Q: What surface does this minibinder cover on its target, a DUF7253 domain-containing protein?

A: A patch of strands and loops, mixing hydrophobic and charged side chains. All structures and effects on binding here are computed, not measured.

Q: The target is: MKFVGKIGFFKDDVEVKPGLFKPGIVEKSYTGEVSRDNRHWNASSESTNSAYRVNNEISILADLYARQNWNSIRYVLWNGAYWSVSSVSLGYPRVTIVLGGVYNGERA

The starting binder is: SEEEEQAREIKRYAKAMEKEIARLFERLERKKEEGDDDEDDEEFTIELEILEDLFRDVSEMVEKSDSLVELKQLAEILKEIRRFARDLLQ

Folding the sequences together gives this model.
Amino acid sequence: MKFVGKIGFFKDDVEVKPGLFKPGIVEKSYTGEVSRDNRHWNASSESTNSAYRVNNEISILADLYARQNWNSIRYVLWNGAYWSVSSVSLGYPRVTIVLGGVYNGERA
Amino acid sequence: SEEEEQAREIKRYAKAMEKEIARLFERLERKKEEGDDDEDDEEFTIELEILEDLFRDVSEMVEKSDSLVELKQLAEILKEIRRFARDLLQ
Repeated sequence: MKFVGKIGFFKDDVEVKPGLFKPGIVEKSYTGEVSRDNRHWNASSESTNSAYRVNNEISILADLYARQNWNSIRYVLWNGAYWSVSSVSLGYPRVTIVLGGVYNGERA
Repeated sequence: SEEEEQAREIKRYAKAMEKEIARLFERLERKKEEGDDDEDDEEFTIELEILEDLFRDVSEMVEKSDSLVELKQLAEILKEIRRFARDLLQ
């Protein structure tokens, strides 16, 4: 399945004003592929929480920025929601991201 | 040297792919102009922009590189761009 979405990278030196640098998020758009939906739908009525998880793997066609900053990925904006990152693998020419739960941190 | 000759050959191959991709992008730009203003057209436009930006960066790196290893890597990225562009045309 085709992926089109955004990735948020944490940077400690984002220029927020001329000469003023603060930690922040750099958000960039990517295309790639998404694994099959591996939702394990349990018949249990106890979907208990903010810990709703997806297990999709996103394989982006990486530019130099993604290849240099893959360890700084904080979230993926996909399907209208912000997803945390369970793991990231650096490959070539792809960077692979395993999604986790809902992301509630800093956004661009 | 033999490595330098191989690098020149890979660079020539990469430049041939760049020409093919450029023709694909010309077709995609025409398709964009013919599209309606709906959700599918918006995603199409975004994906095309991503591919064009990446292609520009990769093409620049190919032009400047004399490294066999780097040129082989850049050629692999070009193959991926070509595949995504072809899929987007369908």

Each trial mutates the baseline, the best binder so far. The first makes E43A, E47D, L54A and R83K. In helix 2, binder Glu43 touches target Val4, Glu47 touches target Lys2, Val4 and Thr31, and Leu54 meets target Leu61 and Asp63. In helix 3, binder Arg83 salt-bridges target Glu33. Will the binder engage more strongly?

A: No, far less strongly in the prediction, with no reliable placement. Shortening Leu54 may cost hydrophobic packing, but no mutation is isolated.

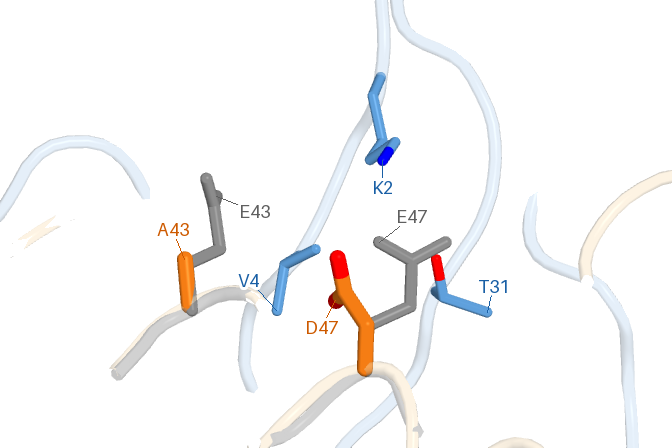
E47D and E43A overlaid on the earlier pose near target Lys2, Val4 and Thr31, with old side chains gray, new ones orange and target residues blue. Throughout, dashed lines are the polar contacts of just the one model drawn; only those that persist from model to model count as bonds in the text.

Q: Next come E47Q, I77L, R83Q and F84I. Besides both salt-bridging residues, these replace Ile77, against target Tyr92, and Phe84, over target Thr31, Gly32, Leu61 and Arg94. Is my colleague right to expect poorer binding?

A: No, predicted binding is comparable, so the baseline stays. Gln47 hydrogen-bonds to target Lys2 and Thr31, and Leu77 meets target Leu61 and Pro93. That may offset Gln83 losing contact and Ile84 keeping little.

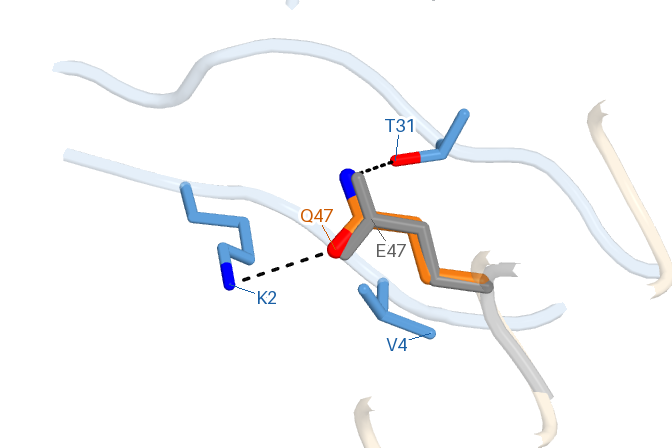
E47Q beside target Lys2, Val4 and Thr31.

Q: Binder Ile46 only grazes target Val4. Can I46A out-bind the baseline?

A: Yes, it is predicted to, and I46A is carried forward. Ala46 grazes the same residue, so the contacts do not explain the gain.

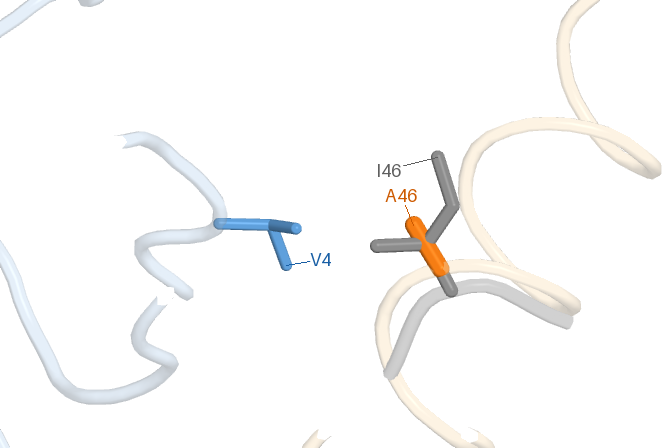
I46A beside target Val4.

Q: Take E47L, L74F, E76I and R83V. Binder Glu47 and Arg83 pair with target Lys2 and Glu33, while Leu74 and Glu76 skim target Tyr92. Will these strengthen engagement?

A: No, modelled binding is weaker. Leu47 rests against target Lys2 and Val4, Ile76 against target Tyr92 and Pro93, and Phe74 and Val83 have no lasting partner. Losing two salt bridges may outweigh the new packing, although binder Asp87 now pairs with target Lys2.

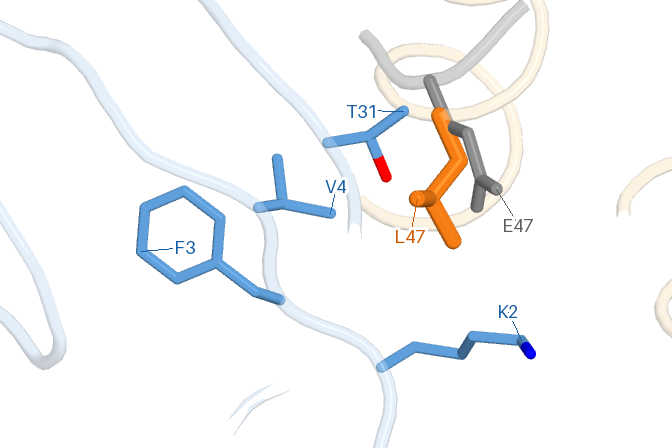
E47L beside target Lys2, Val4 and Thr31.

Q: E43W replaces the glutamate lying against target Val4. Does it bind more poorly, as my colleague thinks?

A: Yes, the prediction agrees. Trp43 still touches only target Val4, so the large ring apparently finds nothing more to cover.

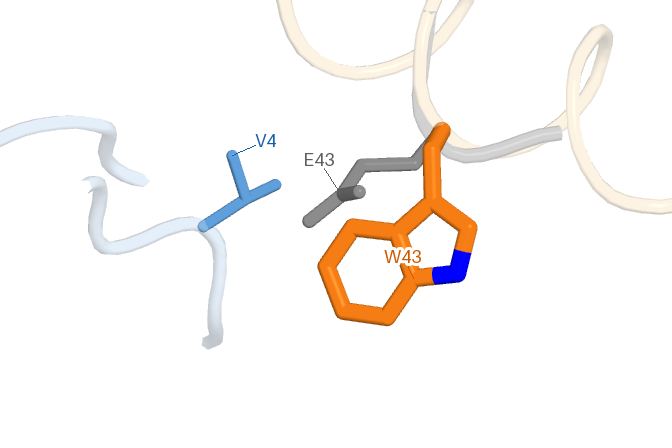
E43W beside target Val4.

Q: Now E43Y, L54Q, I77E and E80D. The old residues touch, respectively, target Val4; Leu61 and Asp63; Tyr92; and Leu61, Pro93 and Arg94. Can this variant beat the baseline?

A: No, it is predicted to fall far short, without a settled binding position. Polar groups plausibly suit the hydrophobic patch poorly, and the shorter Asp80 may miss the salt bridge to target Arg94.

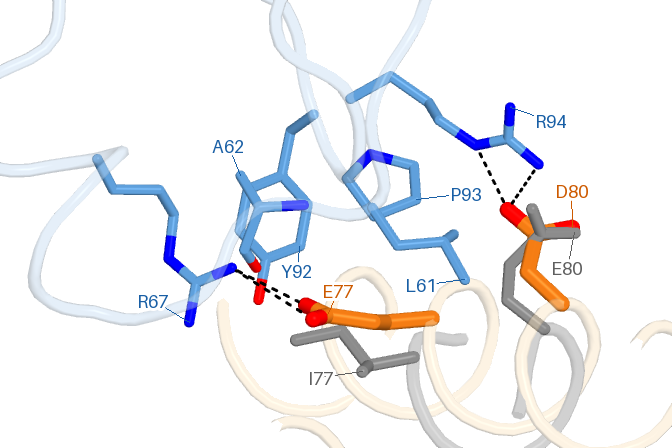
E80D and I77E with target Leu61, Tyr92, Pro93 and Arg94.

Q: Binder Leu88 hardly reaches target Lys2. Will L88E give a stronger hold?

A: No, the computed hold is about the same, and the baseline stays. Glu88 salt-bridges target Lys2, but binder Glu47 slips off target Val4, perhaps cancelling the benefit.

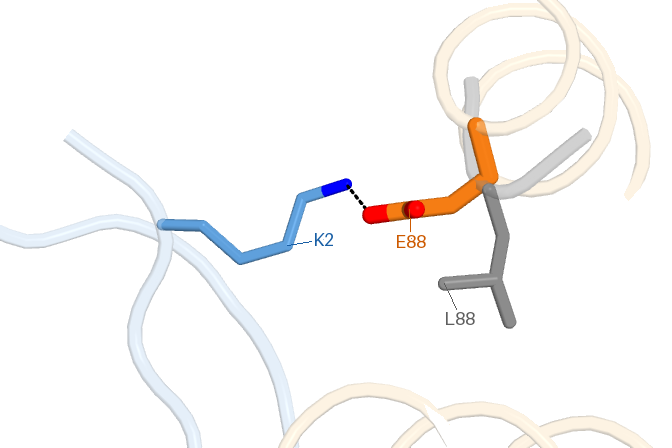
L88E beside target Lys2.

Q: E76A trims a glutamate that just brushes target Tyr92. My colleague expects weaker binding; do you?

A: Yes, it is predicted to be weaker. Ala76 brushes target Pro93 instead, and such faint contacts leave the loss unexplained.

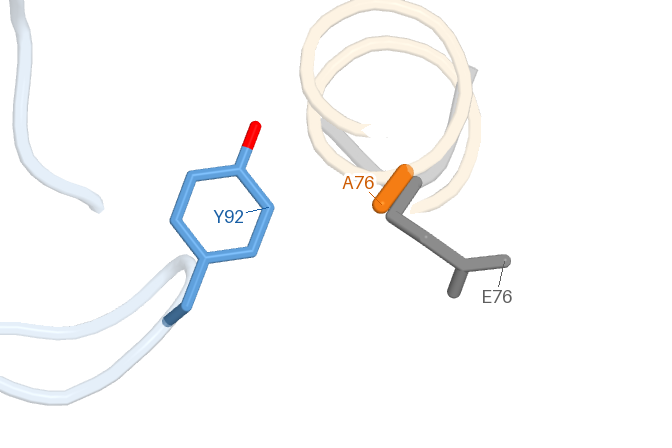
E76A beside target Tyr92.

Q: Consider A46W, Q73V, E80L and F84D. Binder Ala46 grazes target Val4, Gln73 touches target Tyr92, and Glu80 and Phe84 both contact target Leu61 and Arg94. Can this out-bind the baseline?

A: No, predicted binding is far weaker, and its placement is uncertain. Removing a salt bridge while swapping an interface ring for a charge is a likely cause.

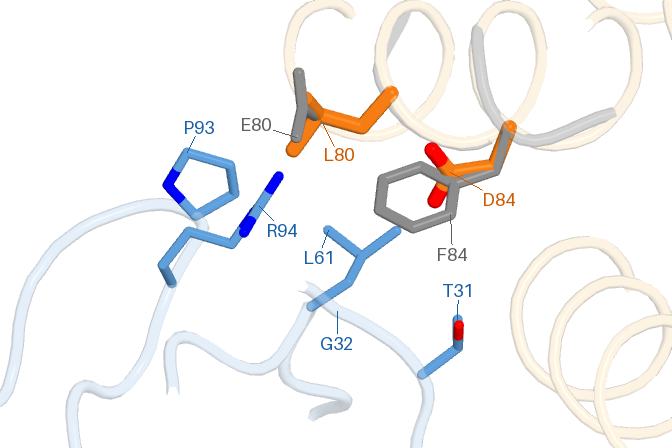
E80L and F84D overlaid on the earlier pose near target Thr31, Leu61 and Arg94.

Q: What about E47K, Q73D, I77Y and E80Q? Binder Glu47 and Glu80 pair with target Lys2 and Arg94, while Gln73 and Ile77 lean on target Tyr92. Will engagement strengthen?

A: No, it is predicted to weaken greatly. Tyr77 hydrogen-bonds to the backbone of target Ala62, and Gln80 to target Arg94. Both original salt bridges vanish, though binder Asp87 picks up target Lys2. Placing Lys47 near that positive charge probably contributes.

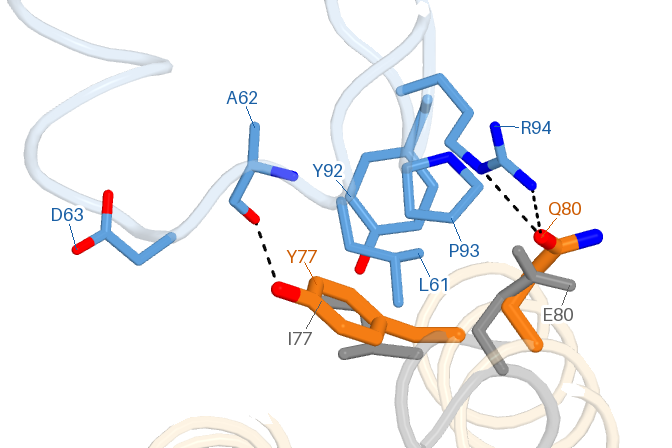
I77Y and E80Q beside target Ala62, Tyr92, Pro93 and Arg94.

Q: Next are E43D, D57E, I77M and L88E. Binder Glu43 touches target Val4, Asp57 has no stable partner, Ile77 meets target Tyr92, and Leu88 skims target Lys2. Is binding poorer, as my colleague suspects?

A: No, predicted binding is stronger, and all four mutations join the baseline. Flexible Met77 spans target Leu61, Tyr92 and Pro93. Glu57 reaches target Asp63 and Leu64, hydrogen-bonding to the latter's backbone despite the neighbouring negative charge. Glu88 pairs with target Lys2, and Asp43 only grazes target Val4. Since L88E alone ties, the added reach at 57 and 77 is a plausible explanation, though neither is isolated.

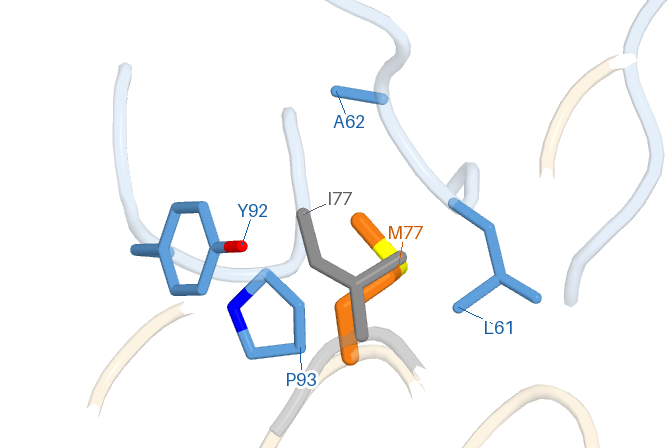
I77M beside target Leu61, Tyr92 and Pro93.

Q: Now I50H, L51N, E57V and R83H. The old residues contact, respectively, target Ser29 through Thr31; Thr31; Asp63 and Leu64; and Glu33. Can this variant bind better?

A: No, it falls far short in the prediction, with no dependable docking. Polar replacements at 50 and 51 may spoil packing against the target strand, although the other mutations could matter too.

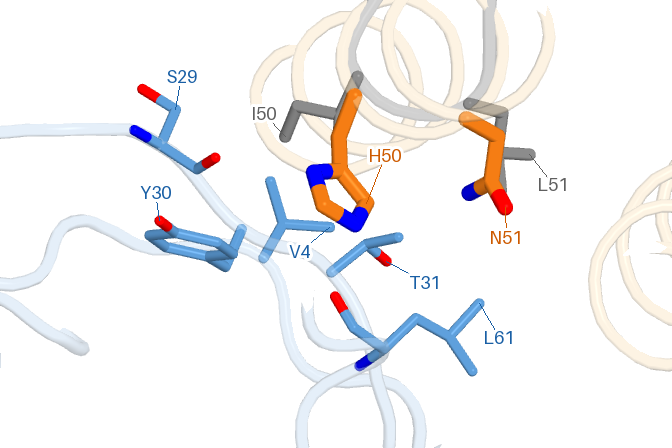
I50H and L51N overlaid on the earlier pose near target Ser29, Tyr30 and Thr31.

Q: Binder Leu51 sits against target Thr31. Will L51I tighten the interaction?

A: No, it is computed to loosen it. Ile51 only skims target Thr31 and Leu61, and binder Phe84 loses target Thr31 and Gly32. Branching nearer the backbone may disturb the neighbouring packing.

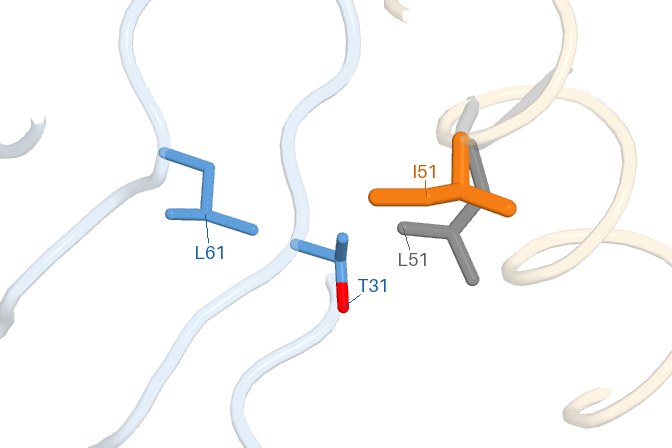
L51I beside target Thr31 and Leu61.

Q: E47I replaces a glutamate that touches target Thr31 and salt-bridges target Lys2. Is my colleague right that binding suffers?

A: No, modelled binding is comparable, and the baseline stays. Ile47 lies against target Lys2 and Val4, while binder Leu51 loses target Thr31. The salt bridge may be dispensable because binder Glu88 also pairs with that lysine.

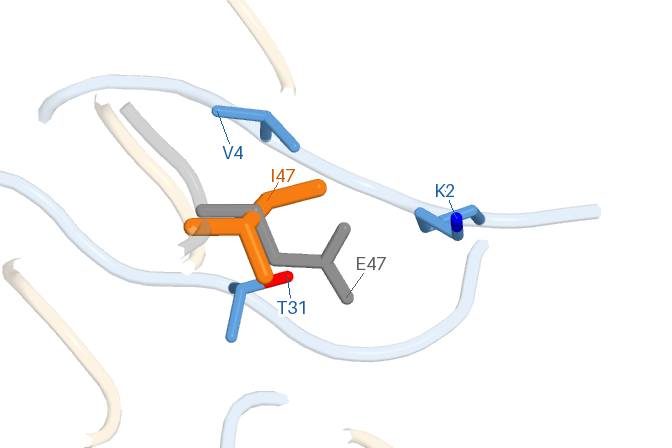
E47I beside target Lys2, Val4 and Thr31.

Q: Binder Gln73 rests against target Tyr92 and hydrogen-bonds to it. Can Q73A outdo the baseline?

A: No, it is a predicted tie and is not kept. Ala73 preserves both contacts. The hydrogen bond uses the binder's backbone, which probably makes the long side chain unnecessary.

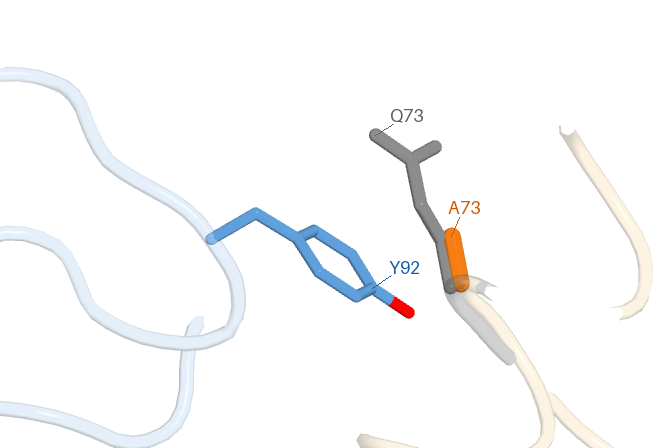
Q73A beside target Tyr92.

Q: Binder Leu74 makes only glancing contact with target Tyr92. Will L74S engage more strongly?

A: No, about as strongly by prediction, so Leu74 stays. Ser74 is equally marginal, suggesting this side chain adds little, although binder Phe84 loses its packing against target Arg94.

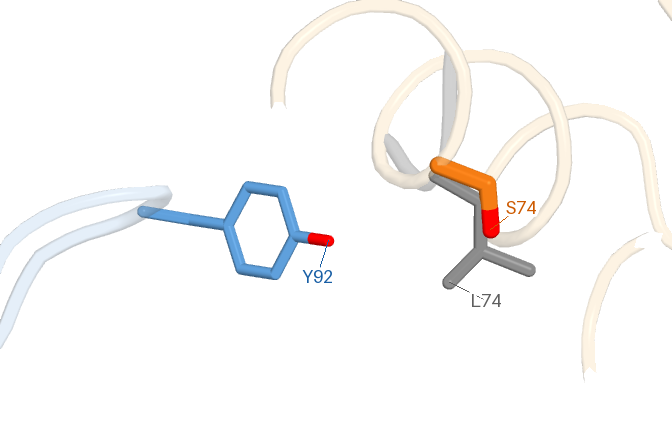
L74S beside target Tyr92.

Q: Take E47G, E57D, M77F and R83A. Binder Glu47 and Arg83 pair with target Lys2 and Glu33, Glu57 reaches target Asp63 and Leu64, and Met77 covers target Leu61, Tyr92 and Pro93. My colleague expects poorer binding; is that so?

A: Yes, that is the prediction. Phe77 covers the same patch plus target Ala62, but Gly47 scarcely makes contact, and Asp57 and Ala83 hold nothing consistently. Those losses probably outweigh anything the ring adds.

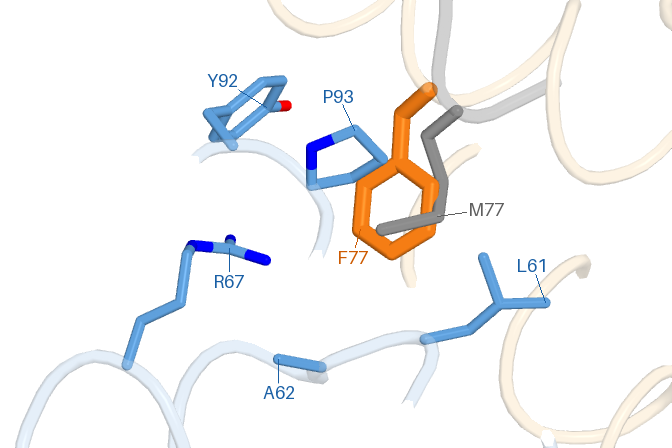
M77F beside target Leu61, Ala62, Tyr92 and Pro93.

Q: Consider E47D, Q73E, E80Q and F84W. Binder Glu47 and Glu80 pair with target Lys2 and Arg94, Gln73 meets target Tyr92, and Phe84 covers target Lys2, Thr31, Gly32, Leu61 and Arg94. Can this out-bind the baseline?

A: No, it is predicted to fall far short, with no convincing bound arrangement. Tryptophan may be too bulky here, and Gln80 cannot form a salt bridge, but the effects are not separable.

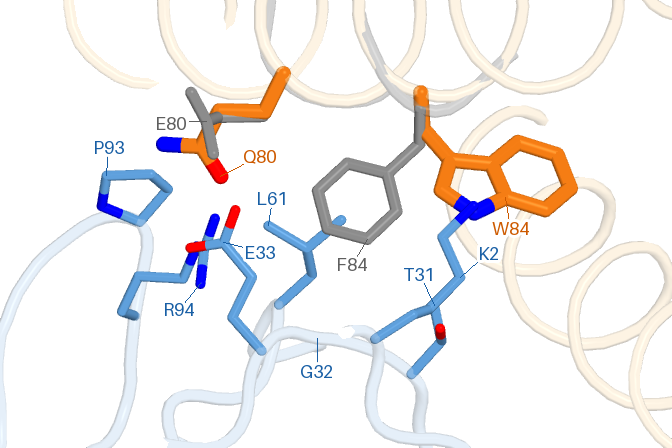
F84W and E80Q overlaid on the earlier pose near target Thr31, Gly32, Leu61 and Arg94.

Q: Which design is best overall?

A: The one carrying E43D, I46A, D57E, I77M and L88E. It is predicted to bind far better than the start, with a confidently modelled interface.

Its sequence is: SEEEEQAREIKRYAKAMEKEIARLFERLERKKEEGDDDEDDEDFTAELEILEDLFREVSEMVEKSDSLVELKQLAEMLKEIRRFARDELQ

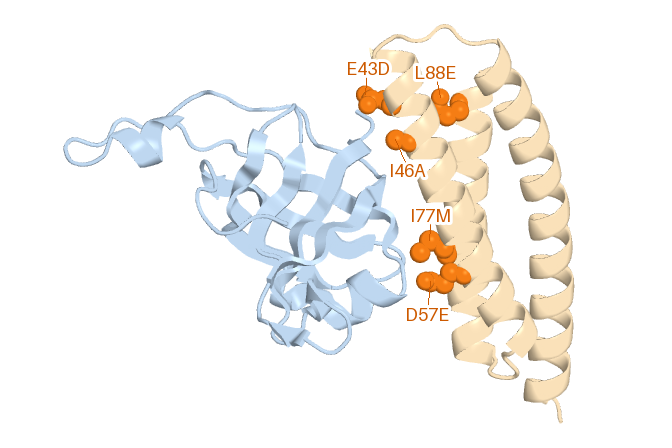
The final complex, with the target pale blue, the binder pale orange and side chains that differ from the start as orange spheres.

Q: What does this target want from a binder?

A: The predictions favor a hydrophobic centre: binder Ile50 and Leu51 on the target strand around Thr31, Leu54 and Phe84 on target Leu61, and Met77 spanning target Leu61, Tyr92 and Pro93. Around it, they favor binder Glu80 facing target Arg94, an acidic residue near target Lys2, and Glu57 reaching the backbone of target Leu64. Most of this is inferred from combined mutations, and one tie shows that binder Arg83 and Phe84 can be replaced.

Single mutations in the binder favor alanine over isoleucine at 46, leucine over isoleucine at 51, and glutamate over alanine at 76, while 47, 73 and 74 tolerate some change. The predictions disfavor tryptophan at 43, along with combinations that put polar groups in the centre, remove Glu80, or set a positive charge beside target Lys2.